# Antibody Fv mutations against a molybdopterin synthase sulfur carrier subunit

The target is the molybdopterin synthase sulfur carrier subunit from Alphaproteobacteria.

Target sequence: MRIRYFARIREQVGIAQEDVALPQNLSTIGDFVDWLEARGDNFARALADRNAVRVAVDQLHREHDEALDPKALEIALFPPMTGG

Starting Fv, with VH and VL each numbered sequentially: VH: DVQLQESGPSLVKPSQTLSLTCSVTGDSRRQIFWSWIRKFPGNRLEYMGYVLLGEDTEYNPSLKSRISITRDTSKNQYYLDLNSVTTEDTATYYCANGFEMYWGQGTLVTVSA VL: DIVLTQSPATLSVTPGNSVSLSCRASQSVSNSLHWYQQKSHESPRLLIKFANSLMSGIPSRFSGSGSGTDFTLSINSVETEDFGMYFCQQEESFPYTFGGGTKLEIK

Co-folded model of the target and the binder:
């Protein structure tokens, strides 16, 4: 499964994308973000504020409480509409 | 399903700004990735750039500061502005959405005196 | 920029025969290589994502393979509706880039 990081999240994580094998026990998008956050200090900093992290699964925006499709090919993380 | 349609001038003079609109219809509520791609004579495709739902952008360095991609969520539209055009900017312009899953029909823009 | 070289430039085929189209990247794009079809007077249509993942609604006669720098799009038993242009695209590194295309035409 491919993870893509955009904008500020990409900068803080330090990579643009990666291939991962997901744990079998991730039920929601929020569970996935929790798993990512636990991977290291860069991830912890990038993902600490859940209100500052948006997720798309297979090109479609999903909320953190939505179920994670176990057949997903791609997950994208990007910041919310803050204007800049 | 999502449908996209480009609109704007078909003829632009050198040194002017090329401005195009992409109108999005259908179920686009979950779309997050809004891009422009162009196809030159001779079938060469160029990825111009994208804007995200949060208004962050990334532009092809070949276009430098000439390009701007913006959105108006109230109109379900997004826009391309390309400044200081030359005849090398003659191309068919496509808007695309959903990480290029959905494409508009394309609009030919000719740049000539 | 990552250069994608597609070969052959033109491929003539009789319907019912099978073909393979090549895309070679100037550096590794991992599996971040996608395939598009563009028929005359139409917009591009995404066929395959991530080298080998067939998009919903695309006929199973299309398949993709490869990773890194060498990729192949295969069409088993070509149908008359399949002729047109085929492009590969990489999304490993921005700016994203396209190959020069392969024209599939009826023999």
């Amino acid at each position: 499964m491919r993870i893509r990081y955009f904008a500020r999240i990409r900068e803080q994580v330090g990579i643009a994308q990666e291939d991962v094998a997901l744990p079998q026990n991730l039920s929601t998008i929020g569970d996935f973000v929790d798993w990512l956050e636990a991977r290291g200090d860069n991830f912890a900093r990038a993902l600490a504020d859940r209100n500052a992290v948006r997720v798309a699964v297979d090109q479609l925006h999903r909320e953190h409480d939505e179920a994670l499709d176990p057949k997903a090919l791609e997950i994208a993380l990007f910041p919310p509409m803050t204007g800049g | 399903d999502v449908q996209l349609q480009e609109s704007g001038p078909s003829l632009v003079k050198p040194s002017q700004t090329l401005s195009l609109t992409c109108s999005v219809t259908g179920d686009s509520r979950r779309q997050i990735f809004w891009s422009w791609i162009r196809k030159f004579p001779g079938n060469r495709l160029e990825y111009m750039g994208y804007v995200l739902l949060g208004e962050d952008t990334e532009y092809n360095p070949s276009l430098k500061s000439r390009i701007s991609i913006t959105r108006d969520t109230s109109k379900n539209q997004y826009y391309l502005d390309l400044n200081s055009v030359t005849t090398e900017d003659t191309a068919t312009y496509y808007c695309a959405n959903g990480f290029e899953m959905y494409w508009g029909q394309g609009t030919l823009v000719t740049v000539s005196a | 920029d990552i250069v994608l070289t597609q070969s052959p430039a033109t491929l003539s085929v009789t319907p019912g025969n099978s073909v393979s189209l090549s895309c070679r990247a100037s550096q590794s794009v991992s599996n971040s290589l996608h395939w598009y079809q563009q028929k005359s007077h139409e917009s591009p249509r995404l066929l395959i994502k991530f080298a080998n993942s067939l998009m919903s609604g695309i006929p199973s006669r299309f398949s993709g393979s490869g990773s890194g720098t060498d990729f192949t799009l295969s069409i088993n038993s070509v149908e008359t509706e399949d002729f047109g242009m085929y492009f590969c695209q990489q999304e490993e590194s921005f700016p994203y880039t396209f190959g020069g295309g392969t024209k599939l035409e009826i023999k």

Every structure and binding outcome here comes from prediction, not measurement.

## VH Phe33Pro and Asp56Ser

VH Phe33Pro with Asp56Ser is predicted to impair binding severely. In the parent, Phe33 lies against target Phe6 and Asp56 against target Ala7. The candidate cannot be placed reliably, so loss of the aromatic pairing is only a possible cause.

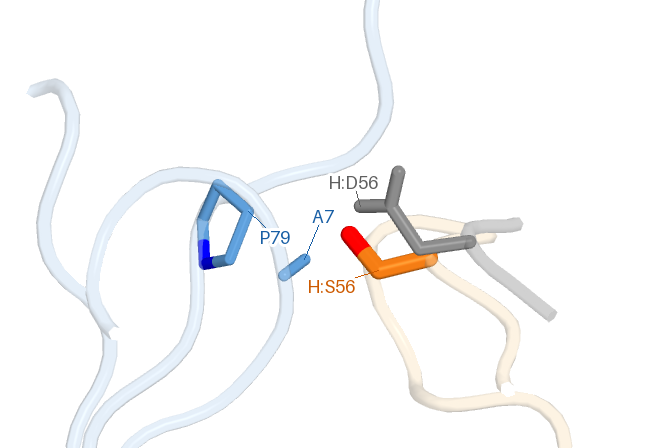
VH Asp56Ser near target Ala7 and Pro79, with the old side chain gray, the new orange and target residues blue. These views use one predicted model apiece and draw its polar contacts as dashes; the text counts only contacts that most of the models share.

## VH Glu55Leu and VL Ser30Phe

With VH Glu55Leu and VL Ser30Phe, computed binding drops sharply. Glu55 only grazes target Met81, as Ser30 does target Arg2 and Asp19. These faint contacts do not explain the loss, and the new binding geometry is uncertain.

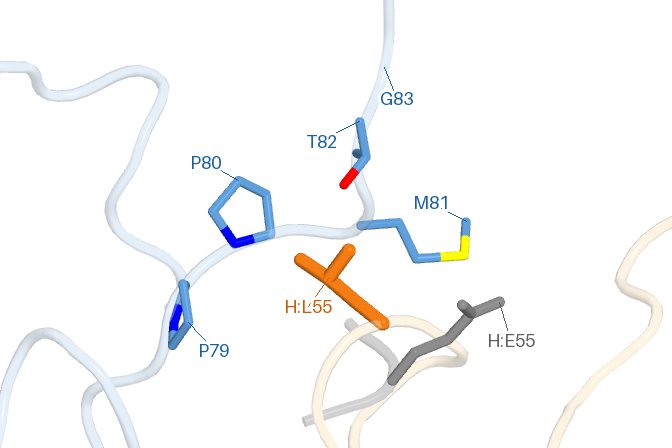
VH Glu55Leu beside target Pro79 through Gly83.

## VH Ile32Lys and VL Ser30Asn

VH Ile32Lys with VL Ser30Asn sends computed binding far down. Ile32 nestles against target Ala56, His61 and Phe78, a largely nonpolar patch where burying a charge could be costly. No dependable model of the candidate confirms this.

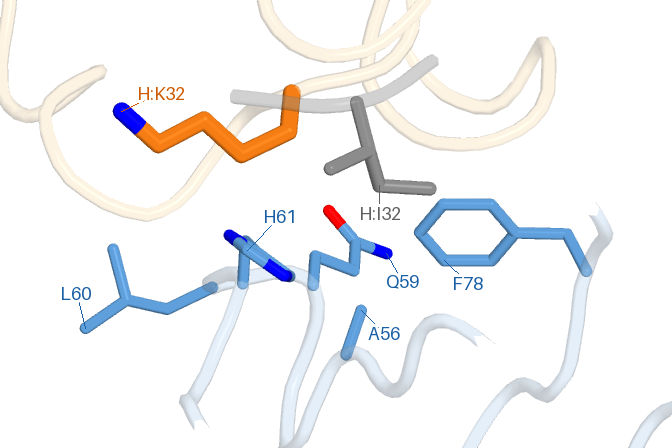
VH Ile32Lys facing target Ala56, His61 and Phe78.

## VH Ile32Val and Leu53Asp

VH Ile32Val with Leu53Asp is predicted to improve binding, and this candidate becomes the parent. Valine keeps nonpolar contact with target His61 and Phe78 but loses Ala56. Leu53 also leans on target His61 and Phe78, whereas aspartate merely brushes Phe78 and Met81.

Elsewhere, VL Ser32 and the VL Glu91 backbone gain hydrogen bonds to target Arg4, while VL Asn31 loses its bond to target Arg2 and VH Phe99 leaves target Phe6. The Fv may settle differently, but neither mutation can be credited alone.

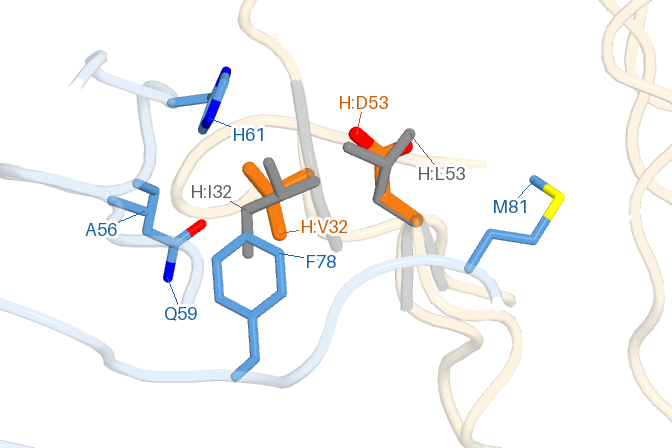
VH Ile32Val and Leu53Asp around target His61, Phe78 and Met81.

## VH Asp56Glu and VL Ser53Arg

After VH Asp56Glu and VL Ser53Arg, computed binding goes down. Glu56 still meets target Ala7, while Arg53 firms up contact with target Leu73 and forms a salt bridge to target Asp58. These apparently favorable contacts leave the decline unexplained.

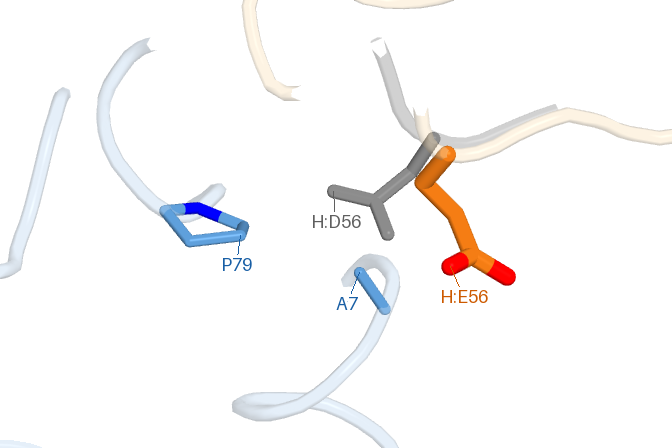
VH Asp56Glu near target Ala7 and Pro79.

## VH Val32Ala and Phe33Leu

Together, VH Val32Ala and Phe33Leu are predicted to impair binding. Ala32 retains target Phe78 but loses His61, and Leu33 gives up target Phe6. VH Arg30 also stops packing against target Arg62. The smaller side chains probably leave this surface underfilled.

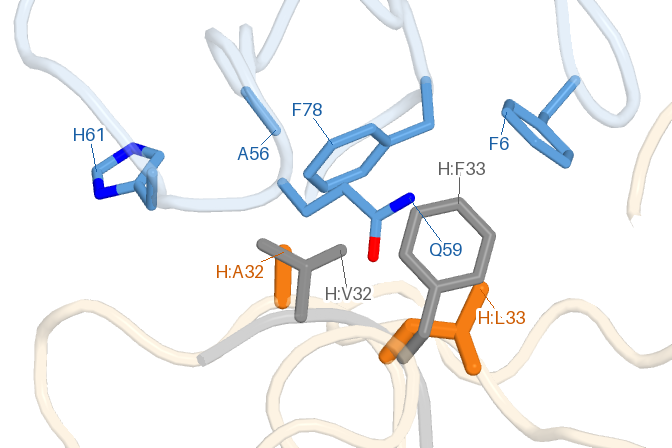
VH Val32Ala and Phe33Leu with target Phe6, His61 and Phe78.

## VH Phe33Thr and Glu55Trp

VH Phe33Thr plus Glu55Trp lowers computed binding greatly. Trp55 rests on target Met81 as glutamate does in the parent, but Thr33 has no lasting contact. Although VH Phe99 regains target Phe6, this may not make up for the missing ring at position 33.

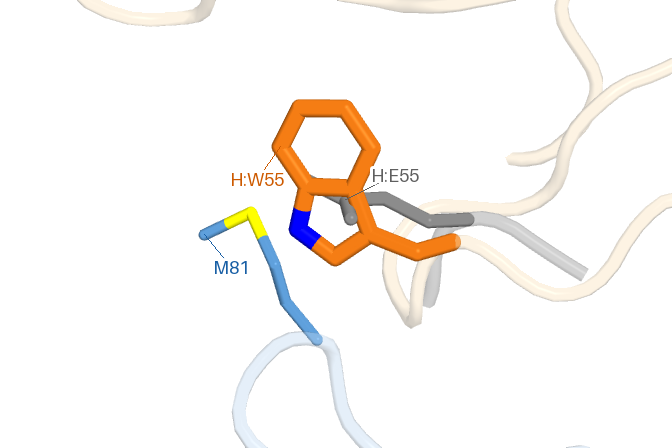
VH Glu55Trp beside target Met81.

## VH Phe99Trp and VL Ser53Asn

With VH Phe99Trp and VL Ser53Asn, computed binding goes up, and both mutations are carried forward. Trp99 preserves packing against target Gln59, adds a backbone hydrogen bond to it and reaches target Ala76. Asn53 sits more closely against target Leu73 than serine does. Either change could contribute.

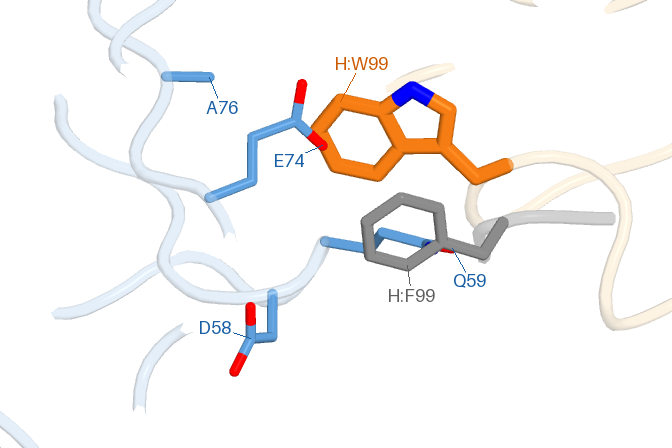
VH Phe99Trp among target Asp58, Gln59, Glu74 and Ala76.

## VH Arg30Asn and Gly98Arg

VH Arg30Asn with Gly98Arg leaves computed binding about level, so the parent stays. Asn30 loses the salt bridge to target Glu66 but keeps contact with target Leu60 and the backbone-to-backbone hydrogen bond to target His61. Arg98 packs against target Gln59, which glycine hardly reaches. A positive charge disappears near target Arg62 and another appears near target Arg4, so the effects may cancel.

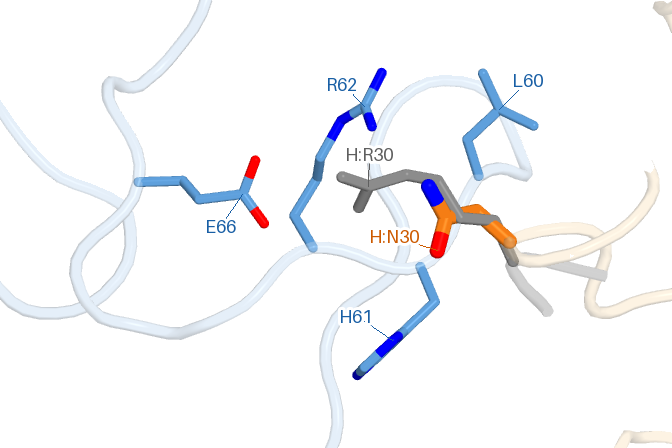
VH Arg30Asn with target Leu60, His61, Arg62 and Glu66.

## VH Arg30Ile and Gln31Ser

Combining VH Arg30Ile and Gln31Ser is predicted to impair binding. Ile30 holds only target Leu60, losing His61, Arg62 and Glu66, and Ser31 drops a marginal contact with that leucine. Unlike asparagine, isoleucine does not preserve the backbone bond to target His61, which may account for the difference.

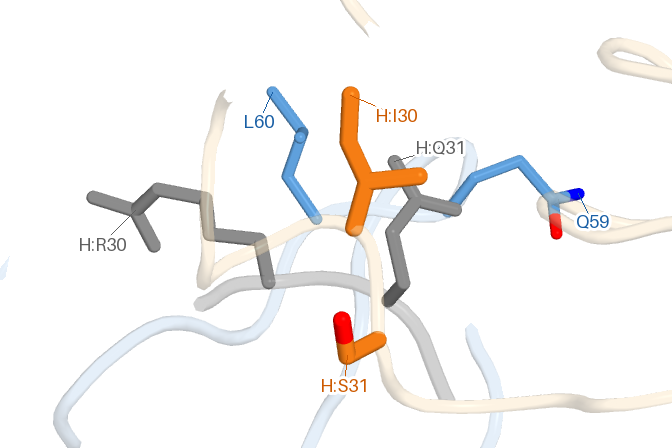
VH Arg30Ile and Gln31Ser near target Gln59 and Leu60, with the parent overlaid on the new pose.

## VH Glu55Gly and Trp99Leu

VH Glu55Gly and Trp99Leu make little difference to computed binding and are not kept. Gly55 loses a hydrogen bond to target Thr82 and most contact with target Met81. Leu99 leaves target Ala76 but keeps the packing and backbone bond with target Gln59. A new hydrogen bond from VL Glu91 to that glutamine may compensate.

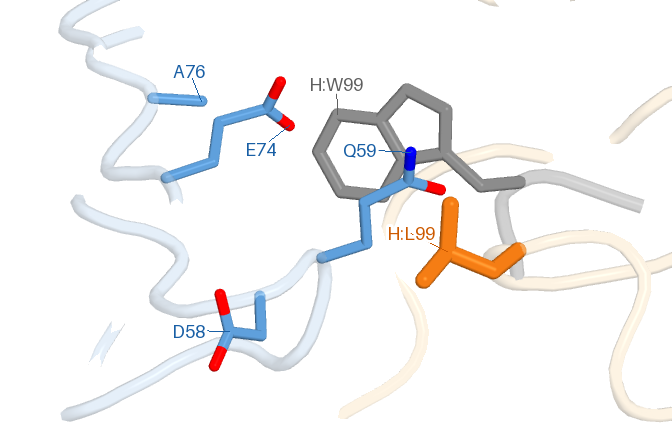
VH Trp99Leu near target Gln59 and Ala76.

## VH Arg30Ser and VL Phe50Met

Under VH Arg30Ser and VL Phe50Met, computed binding falls. Ser30 loses the bonds to target His61 and Glu66 and only skims Gln59 and Leu60. Phe50 covers target Leu73 and Glu74, whereas methionine scarcely reaches Glu74. Loosening at either site could be responsible.

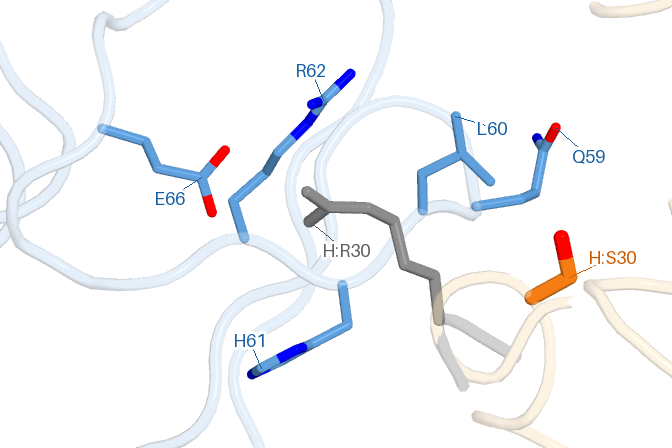
VH Arg30Ser with target Gln59 through Arg62 and Glu66.

## VH Trp99Ile and VL Tyr96Lys

With VH Trp99Ile and VL Tyr96Lys, computed binding is essentially unchanged, and the parent is retained. Like leucine, Ile99 loses target Ala76 but keeps the packing and backbone bond with target Gln59, suggesting that a ring is dispensable here. Lys96 forfeits only a glancing contact with target Phe6.

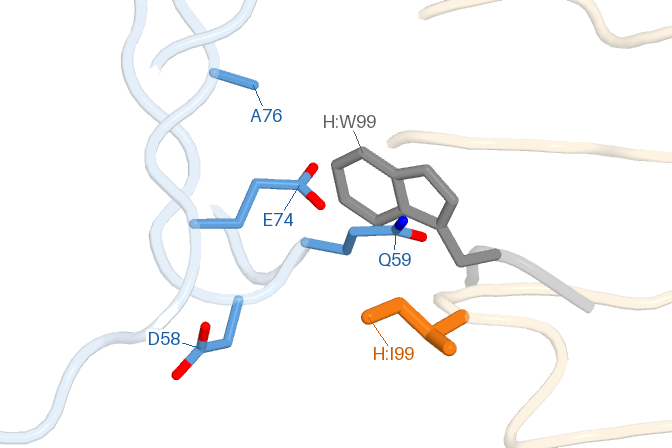
VH Trp99Ile near target Gln59 and Ala76.

## VL Phe50Val and Asn53Glu

VL Phe50Val with Asn53Glu is predicted to be roughly neutral for binding and is not adopted. Val50 loses target Glu74, but both new side chains still rest on target Leu73. Since Met50 lacks that contact, the leucine may be the more important partner.

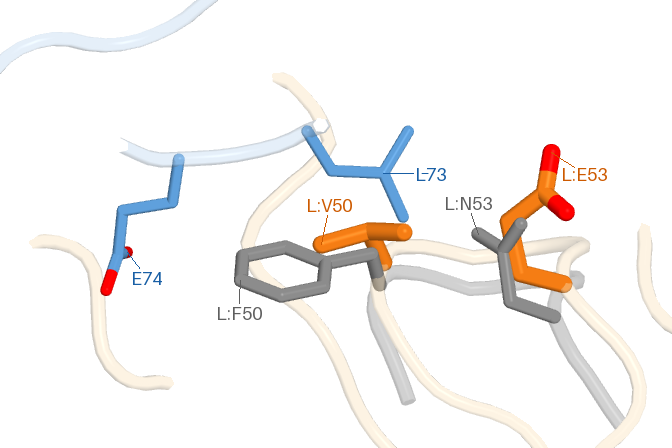
VL Phe50Val and Asn53Glu beside target Leu73 and Glu74.

## VH Arg30Tyr and Phe33Arg

VH Arg30Tyr and Phe33Arg bring computed binding down steeply. Tyr30 retains only target Leu60, Arg33 nearly loses target Phe6, and VH Trp99 loses its backbone bond to target Gln59. VH Arg29 takes over the backbone pairing with target His61, apparently without offsetting these losses.

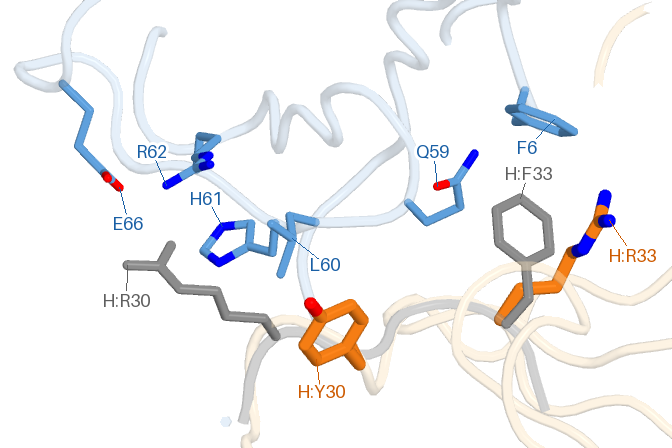
VH Arg30Tyr and Phe33Arg with target Phe6, Leu60 and His61.

## VL Ser32Asp and Glu91Asp

The pair VL Ser32Asp and Glu91Asp is predicted to impair binding. Asp32 replaces a hydrogen bond to target Arg4 with salt bridges to target Arg2 and Arg4. Asp91 keeps its backbone bond to target Arg4 and adds a salt bridge, but lies near target Glu74. Repulsion and the cost of stripping water from these charges may outweigh the gains.

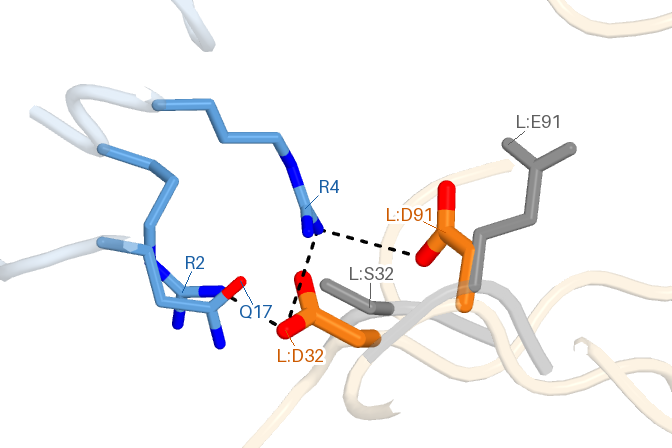
VL Ser32Asp and Glu91Asp with target Arg2, Arg4 and Gln17.

## VH Gln31Arg and Asp56Tyr

VH Gln31Arg with Asp56Tyr is predicted to improve binding, and both are kept. Arg31 turns a faint contact with target Leu60 into packing. Tyr56 retains target Ala7, adds contact with Phe6 and hydrogen-bonds to Arg10, a setting that plausibly suits a hydroxyl-tipped ring. Nearby, VH Asp53 settles onto target Phe78 and VH Glu55 onto target Thr82, while VH Val32 leaves target His61. The two mutations' contributions cannot be separated.

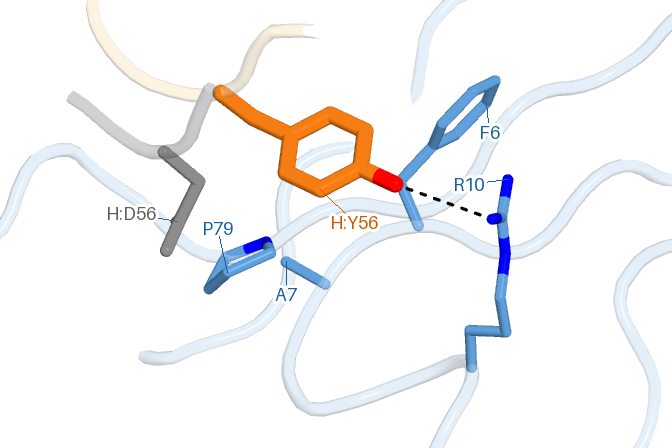
VH Asp56Tyr with target Phe6, Ala7, Arg10 and Pro79.

## Final design and target preferences

This last candidate is the best overall, with a confidently modelled interface and computed binding far above the start. It carries VH Gln31Arg, Ile32Val, Leu53Asp, Asp56Tyr and Phe99Trp, plus VL Ser53Asn.

Final Fv: VH: DVQLQESGPSLVKPSQTLSLTCSVTGDSRRRVFWSWIRKFPGNRLEYMGYVLDGEYTEYNPSLKSRISITRDTSKNQYYLDLNSVTTEDTATYYCANGWEMYWGQGTLVTVSA VL: DIVLTQSPATLSVTPGNSVSLSCRASQSVSNSLHWYQQKSHESPRLLIKFANNLMSGIPSRFSGSGSGTDFTLSINSVETEDFGMYFCQQEESFPYTFGGGTKLEIK

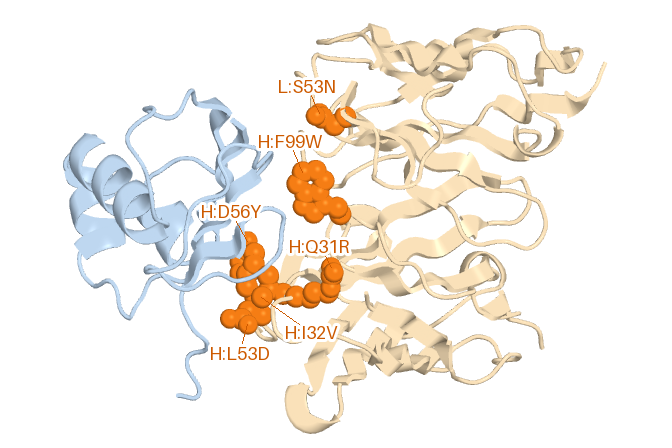
The final complex, with the target pale blue, the Fv pale orange and side chains differing from the start as orange spheres.

The predictions favor nonpolar and aromatic cover for target Phe6 and Phe78, supplied by VH Val32, Tyr50, Leu52 and Tyr56. They also favor keeping VH Phe33, which ends up against target Gln59. VH position 30 appears to need backbone pairing with target His61, which arginine and asparagine preserve. VH position 99 suits a sizeable hydrophobic residue bonded through its backbone to target Gln59, and VL positions 50 and 53 suit side chains that reach target Leu73. Around these contacts, VH Asp53, VH Glu58 and VL Glu92 pair with target Arg54, Arg10 and Arg2, respectively.

The predictions disfavor candidates that replace VH Phe33, put lysine or alanine at VH 32, or put isoleucine, serine or tyrosine at VH 30. Extra salt bridges from VL do not guarantee better computed binding. Because every candidate carries paired mutations, these single-position preferences remain inferences.